# Reading a nanobody interface with a Prochlorococcus Trp-rich protein

Target, a TIGR02450 family Trp-rich protein from Prochlorococcus (possibly one domain of it): MKWPPTLCWTAPKTINGNRHFQVKAYGGKNEDRWVDIFPTKNKKDIKRISWAKLKSEWTTGWLRLPKDKV

Starting nanobody (VHH): QVQLQESGGGLVQAGGSLRLSCAASGRTFSSQLSGWYRQAPGKEREFVATISRGGFTVYADSVKGRFTISRDNAKNTVYLQMNSLKPEDTAVYYCAADTYDGPPIADVFVIWMYWGQGTQVTVSS

This is the structural model for those sequences.
Amino acid sequence: MKWPPTLCWTAPKTINGNRHFQVKAYGGKNEDRWVDIFPTKNKKDIKRISWAKLKSEWTTGWLRLPKDKV
Amino acid sequence: QVQLQESGGGLVQAGGSLRLSCAASGRTFSSQLSGWYRQAPGKEREFVATISRGGFTVYADSVKGRFTISRDNAKNTVYLQMNSLKPEDTAVYYCAADTYDGPPIADVFVIWMYWGQGTQVTVSS
Repeated sequence: MKWPPTLCWTAPKTINGNRHFQVKAYGGKNEDRWVDIFPTKNKKDIKRISWAKLKSEWTTGWLRLPKDKV
Repeated sequence: QVQLQESGGGLVQAGGSLRLSCAASGRTFSSQLSGWYRQAPGKEREFVATISRGGFTVYADSVKGRFTISRDNAKNTVYLQMNSLKPEDTAVYYCAADTYDGPPIADVFVIWMYWGQGTQVTVSS
């Protein structure tokens, strides 16, 4: 996965009712790289995740998710 | 909803000065981060300056020492004082604003929520 991050992400698990997230900002260098993301449903709920965790555990894009299977 | 309106652009001779203003309107908007960008014909929009609500500033290398960003929180207005203007400063200047309250460091890329319509600055030789 290349830096800088793509804009759209799907969380591996539901987080406070959300699976689809967008990038708000990013920065840092090397192992200290970070990405600020927010759920598409709430632009003000910004959380920071390390780039290492985002690229290894999350999926790029907004995956179509069945209601009954998450 | 927030609307941004730039003013103060125009034609000026090289070595001259201009002051751009960006007034924000809308119910209860409190910008945490504001910035100026510019786009010359045939080029990509480029970063000029940012200012946080607390007054921390970051400048592009090409404008350091010549341009000053400032803000008046009571008026919801951000300014760009441009001195020692050069023909290469000719561009449409855009203001941007956001409620993002991230770390005050130079290496941050922000996806801006609000943009102004732009104001033309033309610097003749």

The site centers on target strand residues V23 to G27, W34, D36 and R48, bordered by loop residues including L7, G28, K29, K43 and I46. Numbering is sequential along each chain and follows no antibody scheme.

The nanobody engages through CDR3. Its F109 and I111 form backbone hydrogen bonds with target Y26 and K24, respectively, while D98 and D107 make salt bridges to target K24 and K29. Binder Y100 lies against target K24, A25 and D36, binder P103 and V108 meet target W34, and binder M113 rests on target K43.

All structures and binding effects described here are computed predictions rather than measurements. Each mutant is compared with the parent sequence, meaning the best design up to that point.

## CDR3 along the target strands, and CDR1

Q: What does Y100V/F109H, replacing two aromatic side chains in CDR3, do to binding?

A: The pair is expected to hurt. In the parent sequence, Y100 hydrogen-bonds to target D36 and F109 packs against target Y26, whereas the mutant cannot be placed reliably. Valine lacks tyrosine's reach and hydroxyl, and histidine is more polar than phenylalanine, so either swap could be responsible.

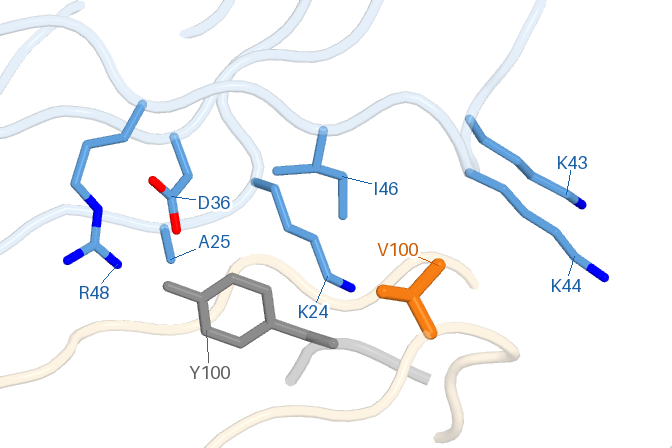
Y100V near target K24, A25 and D36, with the old side chain gray, the new one orange and target residues blue. Here and below, any dashes link polar atoms that lie close in one sampled model; the text follows the consensus of the predictions, so the two can differ.

Q: How does S31L/G102V fare, with larger nonpolar side chains in CDR1 and CDR3?

A: It gives a large predicted gain, and both swaps enter the parent sequence. Position 31 has no stable contact before or after. V102 grazes target W34 and R48, where glycine had no steady partner, and binder I111 gains packing against target V23. Valine may restrict the loop to a useful shape, but neither swap is tested alone.

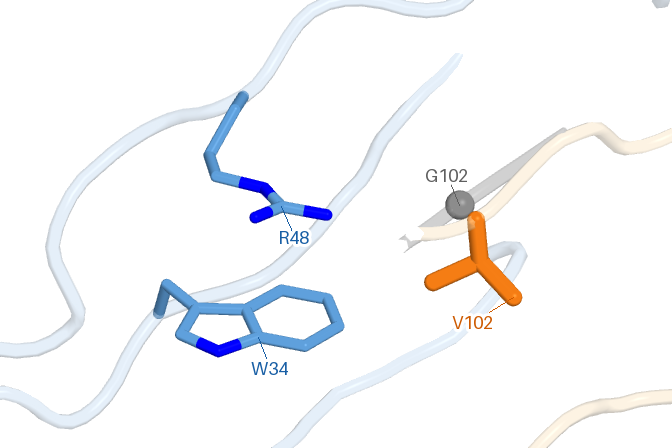
G102V beside target W34 and R48.

Q: What follows when Y100N/I111D puts smaller polar residues into CDR3?

A: The mutant is predicted to bind far worse. Y100 by now also reaches target I46, and I111 sits against target L7, V23 and K24. With both replaced, no dependable pose emerges. Asparagine probably covers too little surface, and aspartate would bring charge into a largely nonpolar spot, though their effects cannot be separated.

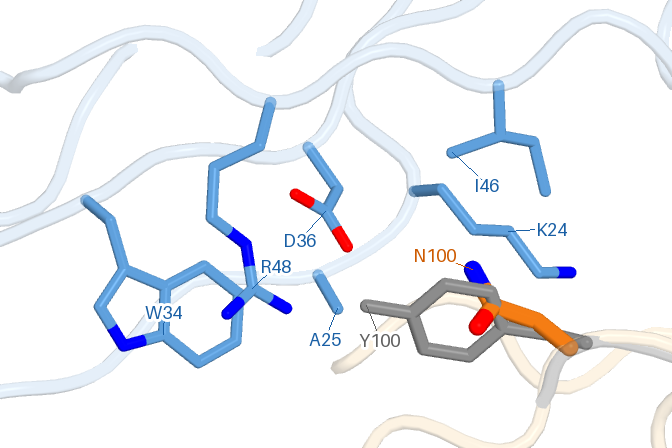
Y100N laid onto the parent sequence's pose, near target K24, A25, D36 and I46.

Q: What is the effect of the aliphatic CDR3 pair Y100L/P103V?

A: A large loss is predicted, and the binding geometry becomes uncertain. P103 no longer has a steady contact in this parent sequence, but proline may still shape the loop. Leucine is hydrophobic, yet it offers neither a flat ring nor a hydroxyl for target D36. Both swaps may contribute.

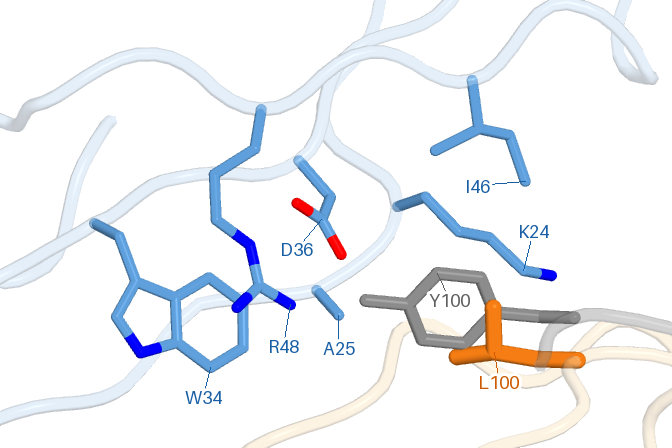
Y100L among target K24, A25, D36 and I46.

Q: How does V108F, a bulkier residue in mid-CDR3, compare?

A: Predicted binding is about the same, so V108 stays. Either side chain leans on target W34, and the larger ring apparently adds little. Binder D107 picks up a backbone hydrogen bond to target G28, showing that an extra contact need not improve a design.

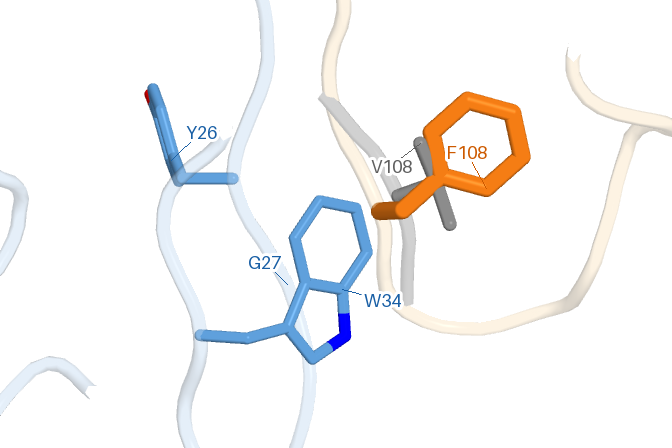
V108F with target Y26, G27 and W34.

Q: What happens when V110E adds a negative charge between binder F109 and I111?

A: This swap is expected to hurt badly. V110 only brushes target K24 and A25, so its contacts hardly explain why the mutant lacks a settled pose. Both its neighbors pair with the target backbone, and the strand-favoring valine may help keep them aligned.

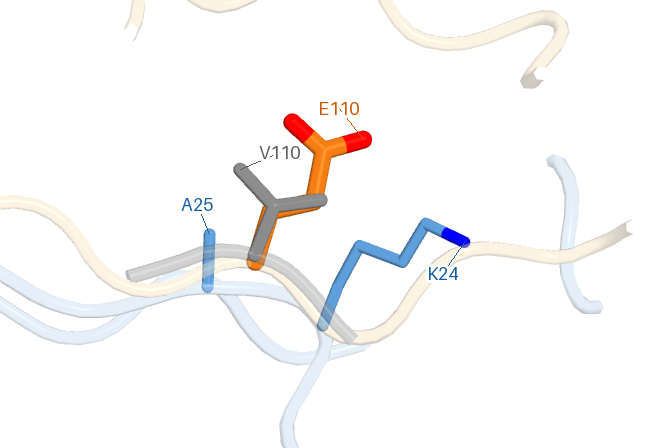
V110E next to target K24 and A25.

Q: What does the single CDR3 swap Y100D do?

A: It brings a large predicted loss, with no trustworthy placement of the nanobody. Tyrosine spans target K24, A25, D36 and I46. Aspartate is probably too short to cover that surface, and its charge may be repelled by target D36, the former hydrogen-bond partner.

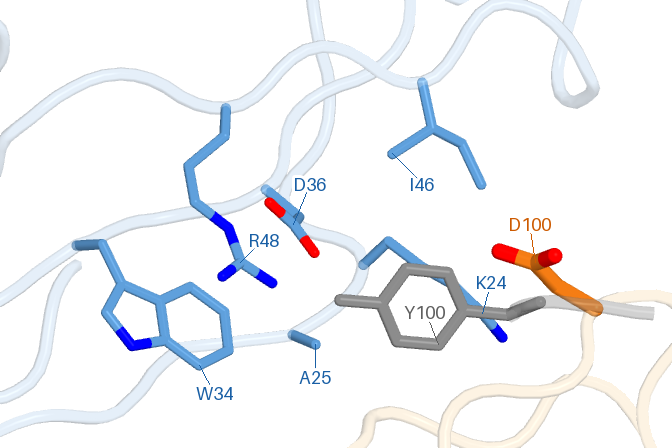
Y100D near target K24, A25, D36 and I46.

## Around target K24 and K43

Q: How does M113D, toward the end of CDR3, affect binding?

A: The mutant is predicted to bind better and becomes the parent sequence. Methionine simply packs against target K43, whereas aspartate forms salt bridges with both K24 and K43. A carboxylate appears to suit these two positive side chains better than a neutral group does.

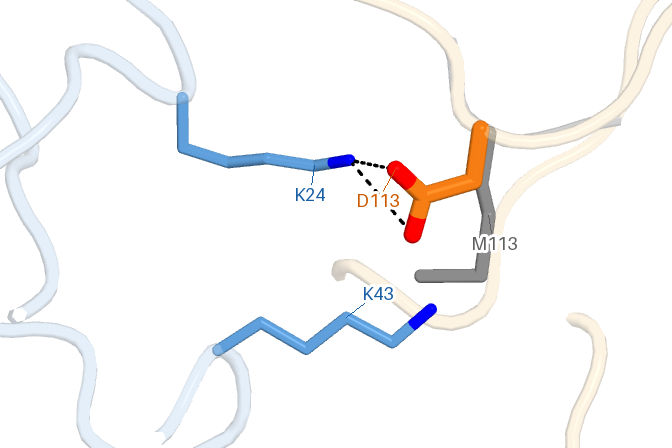
M113D with target K24 and K43.

Q: What comes of Y100R, which places a long, positive side chain in CDR3?

A: Binding is predicted to be far worse. Arginine still touches target K24 and I46, but loses the packing on A25 and D36 and the hydrogen bond to D36. No salt bridge to D36 appears, and a new backbone bond from binder D107 to target G28 does not compensate. Since both charges fare poorly here, tyrosine's shape and hydroxyl seem to be what matters.

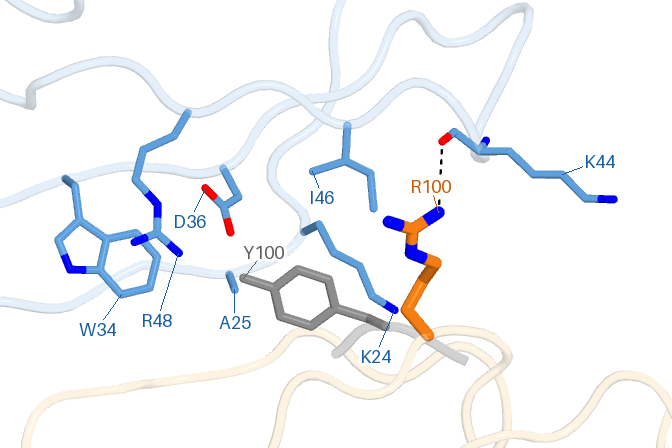
Y100R among target K24, A25, D36 and I46.

Q: How does the design respond to the polar but uncharged I111Q in CDR3?

A: The result is a predicted loss. Glutamine keeps the backbone hydrogen bonds to target K24 and still lies against L7 and K24, but the contact with V23 disappears. Backbone pairing thus seems to work best here alongside a branched, nonpolar side chain.

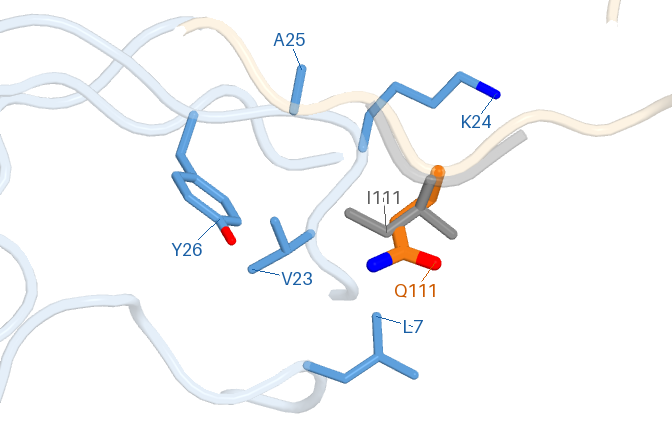
I111Q beside target L7, V23 and K24.

Q: What if D98G/I105E removes one CDR3 acid and adds another?

A: The combination is expected to hurt. Glycine gives up the salt bridge to target K24, while position 105 has no lasting contact in either form. Binder I111 also loses a hydrogen bond to K24, and D113 its bridge to target K43, although D107 gains contacts with target G28 and K29. D98 may support the network around K24 and K43, but I105E could share the blame.

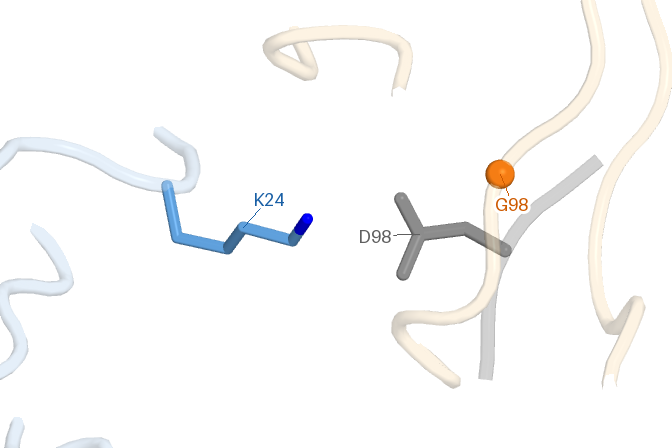
D98G near target K24.

Q: What does P103E/I111P do, taking proline from one CDR3 position and introducing it at another?

A: A large predicted loss follows, and the complex has no reliable arrangement. Proline lacks the backbone NH that I111 can offer in pairing with target K24, and would probably disturb packing on target L7 and V23. P103 has no steady contact to lose, though replacing it may loosen the loop.

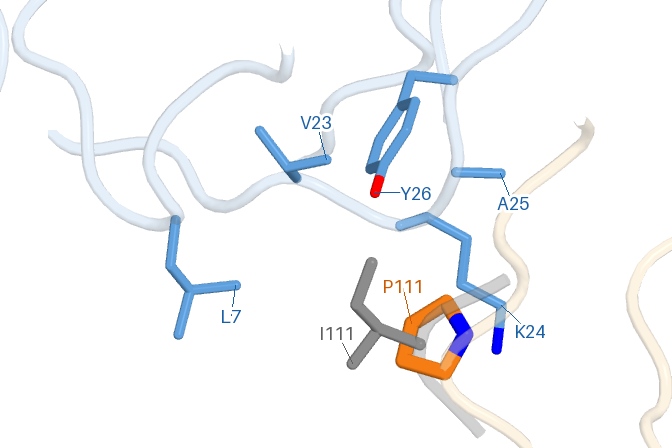
I111P with target L7, V23, K24 and Y26.

Q: How does the CDR3 mutant D98Y/P103E fare?

A: It is predicted to bind far worse, with its position on the target left in doubt. Tyrosine cannot replace the salt bridge from D98 to target K24, and its bulk may crowd the site. P103E is never tested alone, so its share remains unknown.

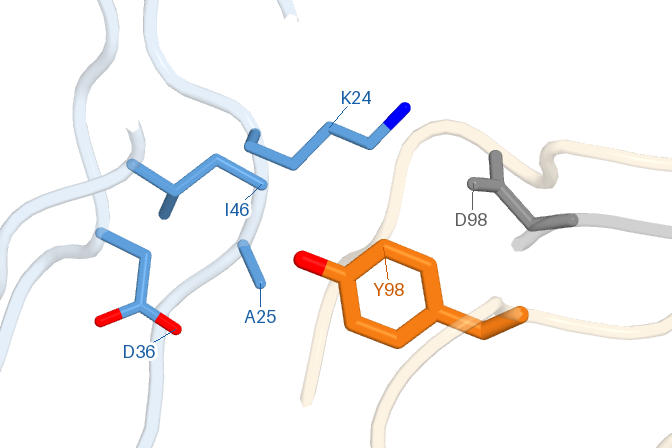
D98Y near target K24, A25, D36 and I46.

Q: What about D98E/V108F, which enlarges two CDR3 residues while keeping their charges unchanged?

A: These swaps are expected to hurt greatly, and no convincing pose is found. D98 normally pairs with target K24, and V108 with W34. Because V108F alone is neutral in an earlier parent sequence, suspicion falls on D98E or the combination. Glutamate's extra methylene may misplace the charge.

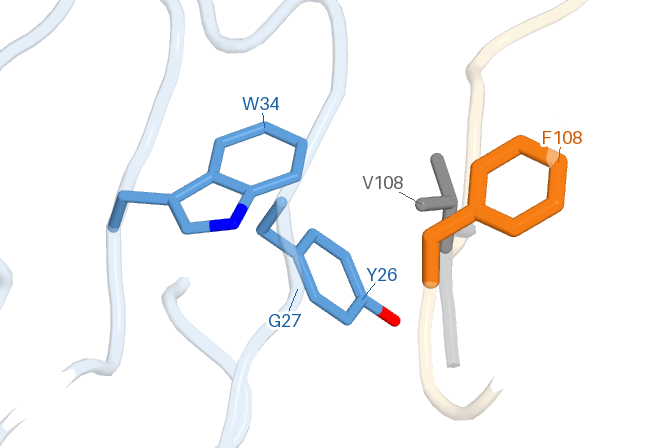
V108F, from the double mutant, beside target Y26, G27 and W34.

Q: What is the outcome of D113P near the end of CDR3?

A: The predicted loss is large. Proline removes the carboxylate that bridges target K24 and K43, and the mutant has no well-defined binding mode. Uncharged methionine does support a pose earlier on, so proline's backbone constraint probably adds to the cost.

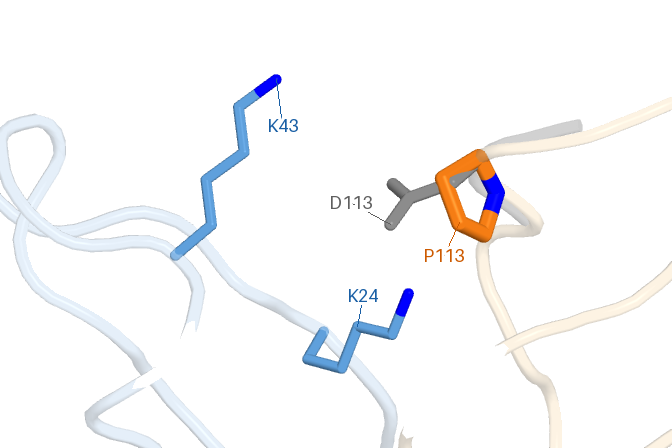
D113P with target K24 and K43.

## CDR2 and the edge of the interface

Q: What happens with F56S/I105S, which puts serines in place of hydrophobic residues in CDR2 and CDR3?

A: The pair is expected to help greatly, and both swaps are kept. Neither position holds a steady target contact before or after. Binder D107 gains packing and a backbone hydrogen bond with target G28, but these also appear in a mutant that fares worse, so contacts do not explain the gain. The serines may suit exposed positions or favor a useful loop shape.

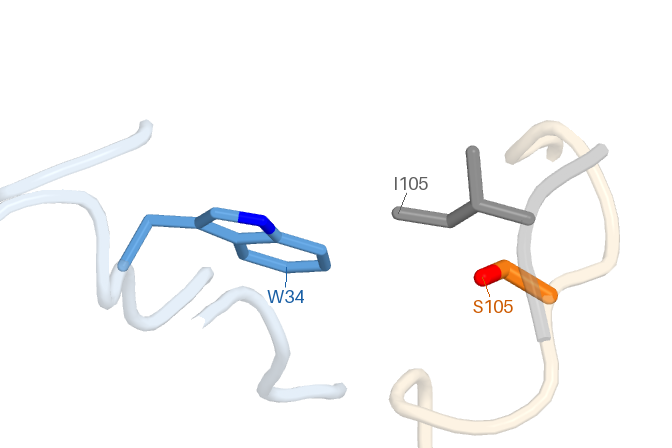
I105S with target W34.

## The whole interface

The best design combines S31L/F56S/G102V/I105S/M113D. Its interface is modelled with confidence, and it is predicted to bind far better than the start.

Its sequence: QVQLQESGGGLVQAGGSLRLSCAASGRTFSLQLSGWYRQAPGKEREFVATISRGGSTVYADSVKGRFTISRDNAKNTVYLQMNSLKPEDTAVYYCAADTYDVPPSADVFVIWDYWGQGTQVTVSS

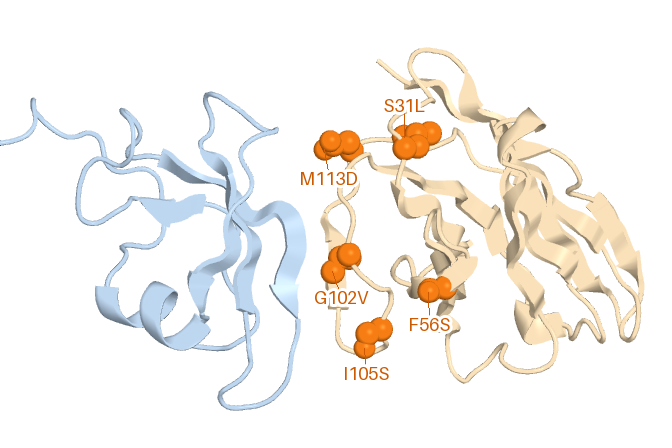
The final complex, with the target pale blue, the binder pale orange and side chains that differ from the start as orange spheres.

The predictions favor a CDR3 that pairs its backbone with target K24 and Y26 through binder I111 and F109. This stretch does best with phenylalanine at 109, valine at 110 and a branched hydrophobe at 111 for target L7 and V23. Short acids are preferred at binder 98 and 113, both meeting target K24 and the latter also K43. Tyrosine at 100 supplies broad packing and a hydrogen bond to target D36.

Around this core, valines at binder 102 and 108 suffice against target W34, and binder D107 lies along target G28 and K29. Serines at the noncontacting positions 56 and 105 are favored as a pair. The predictions argue against replacing Y100, putting glutamate at 110, making 111 polar or putting proline at 113. On the evidence of double mutants, they also discourage altering D98 or putting proline at 111.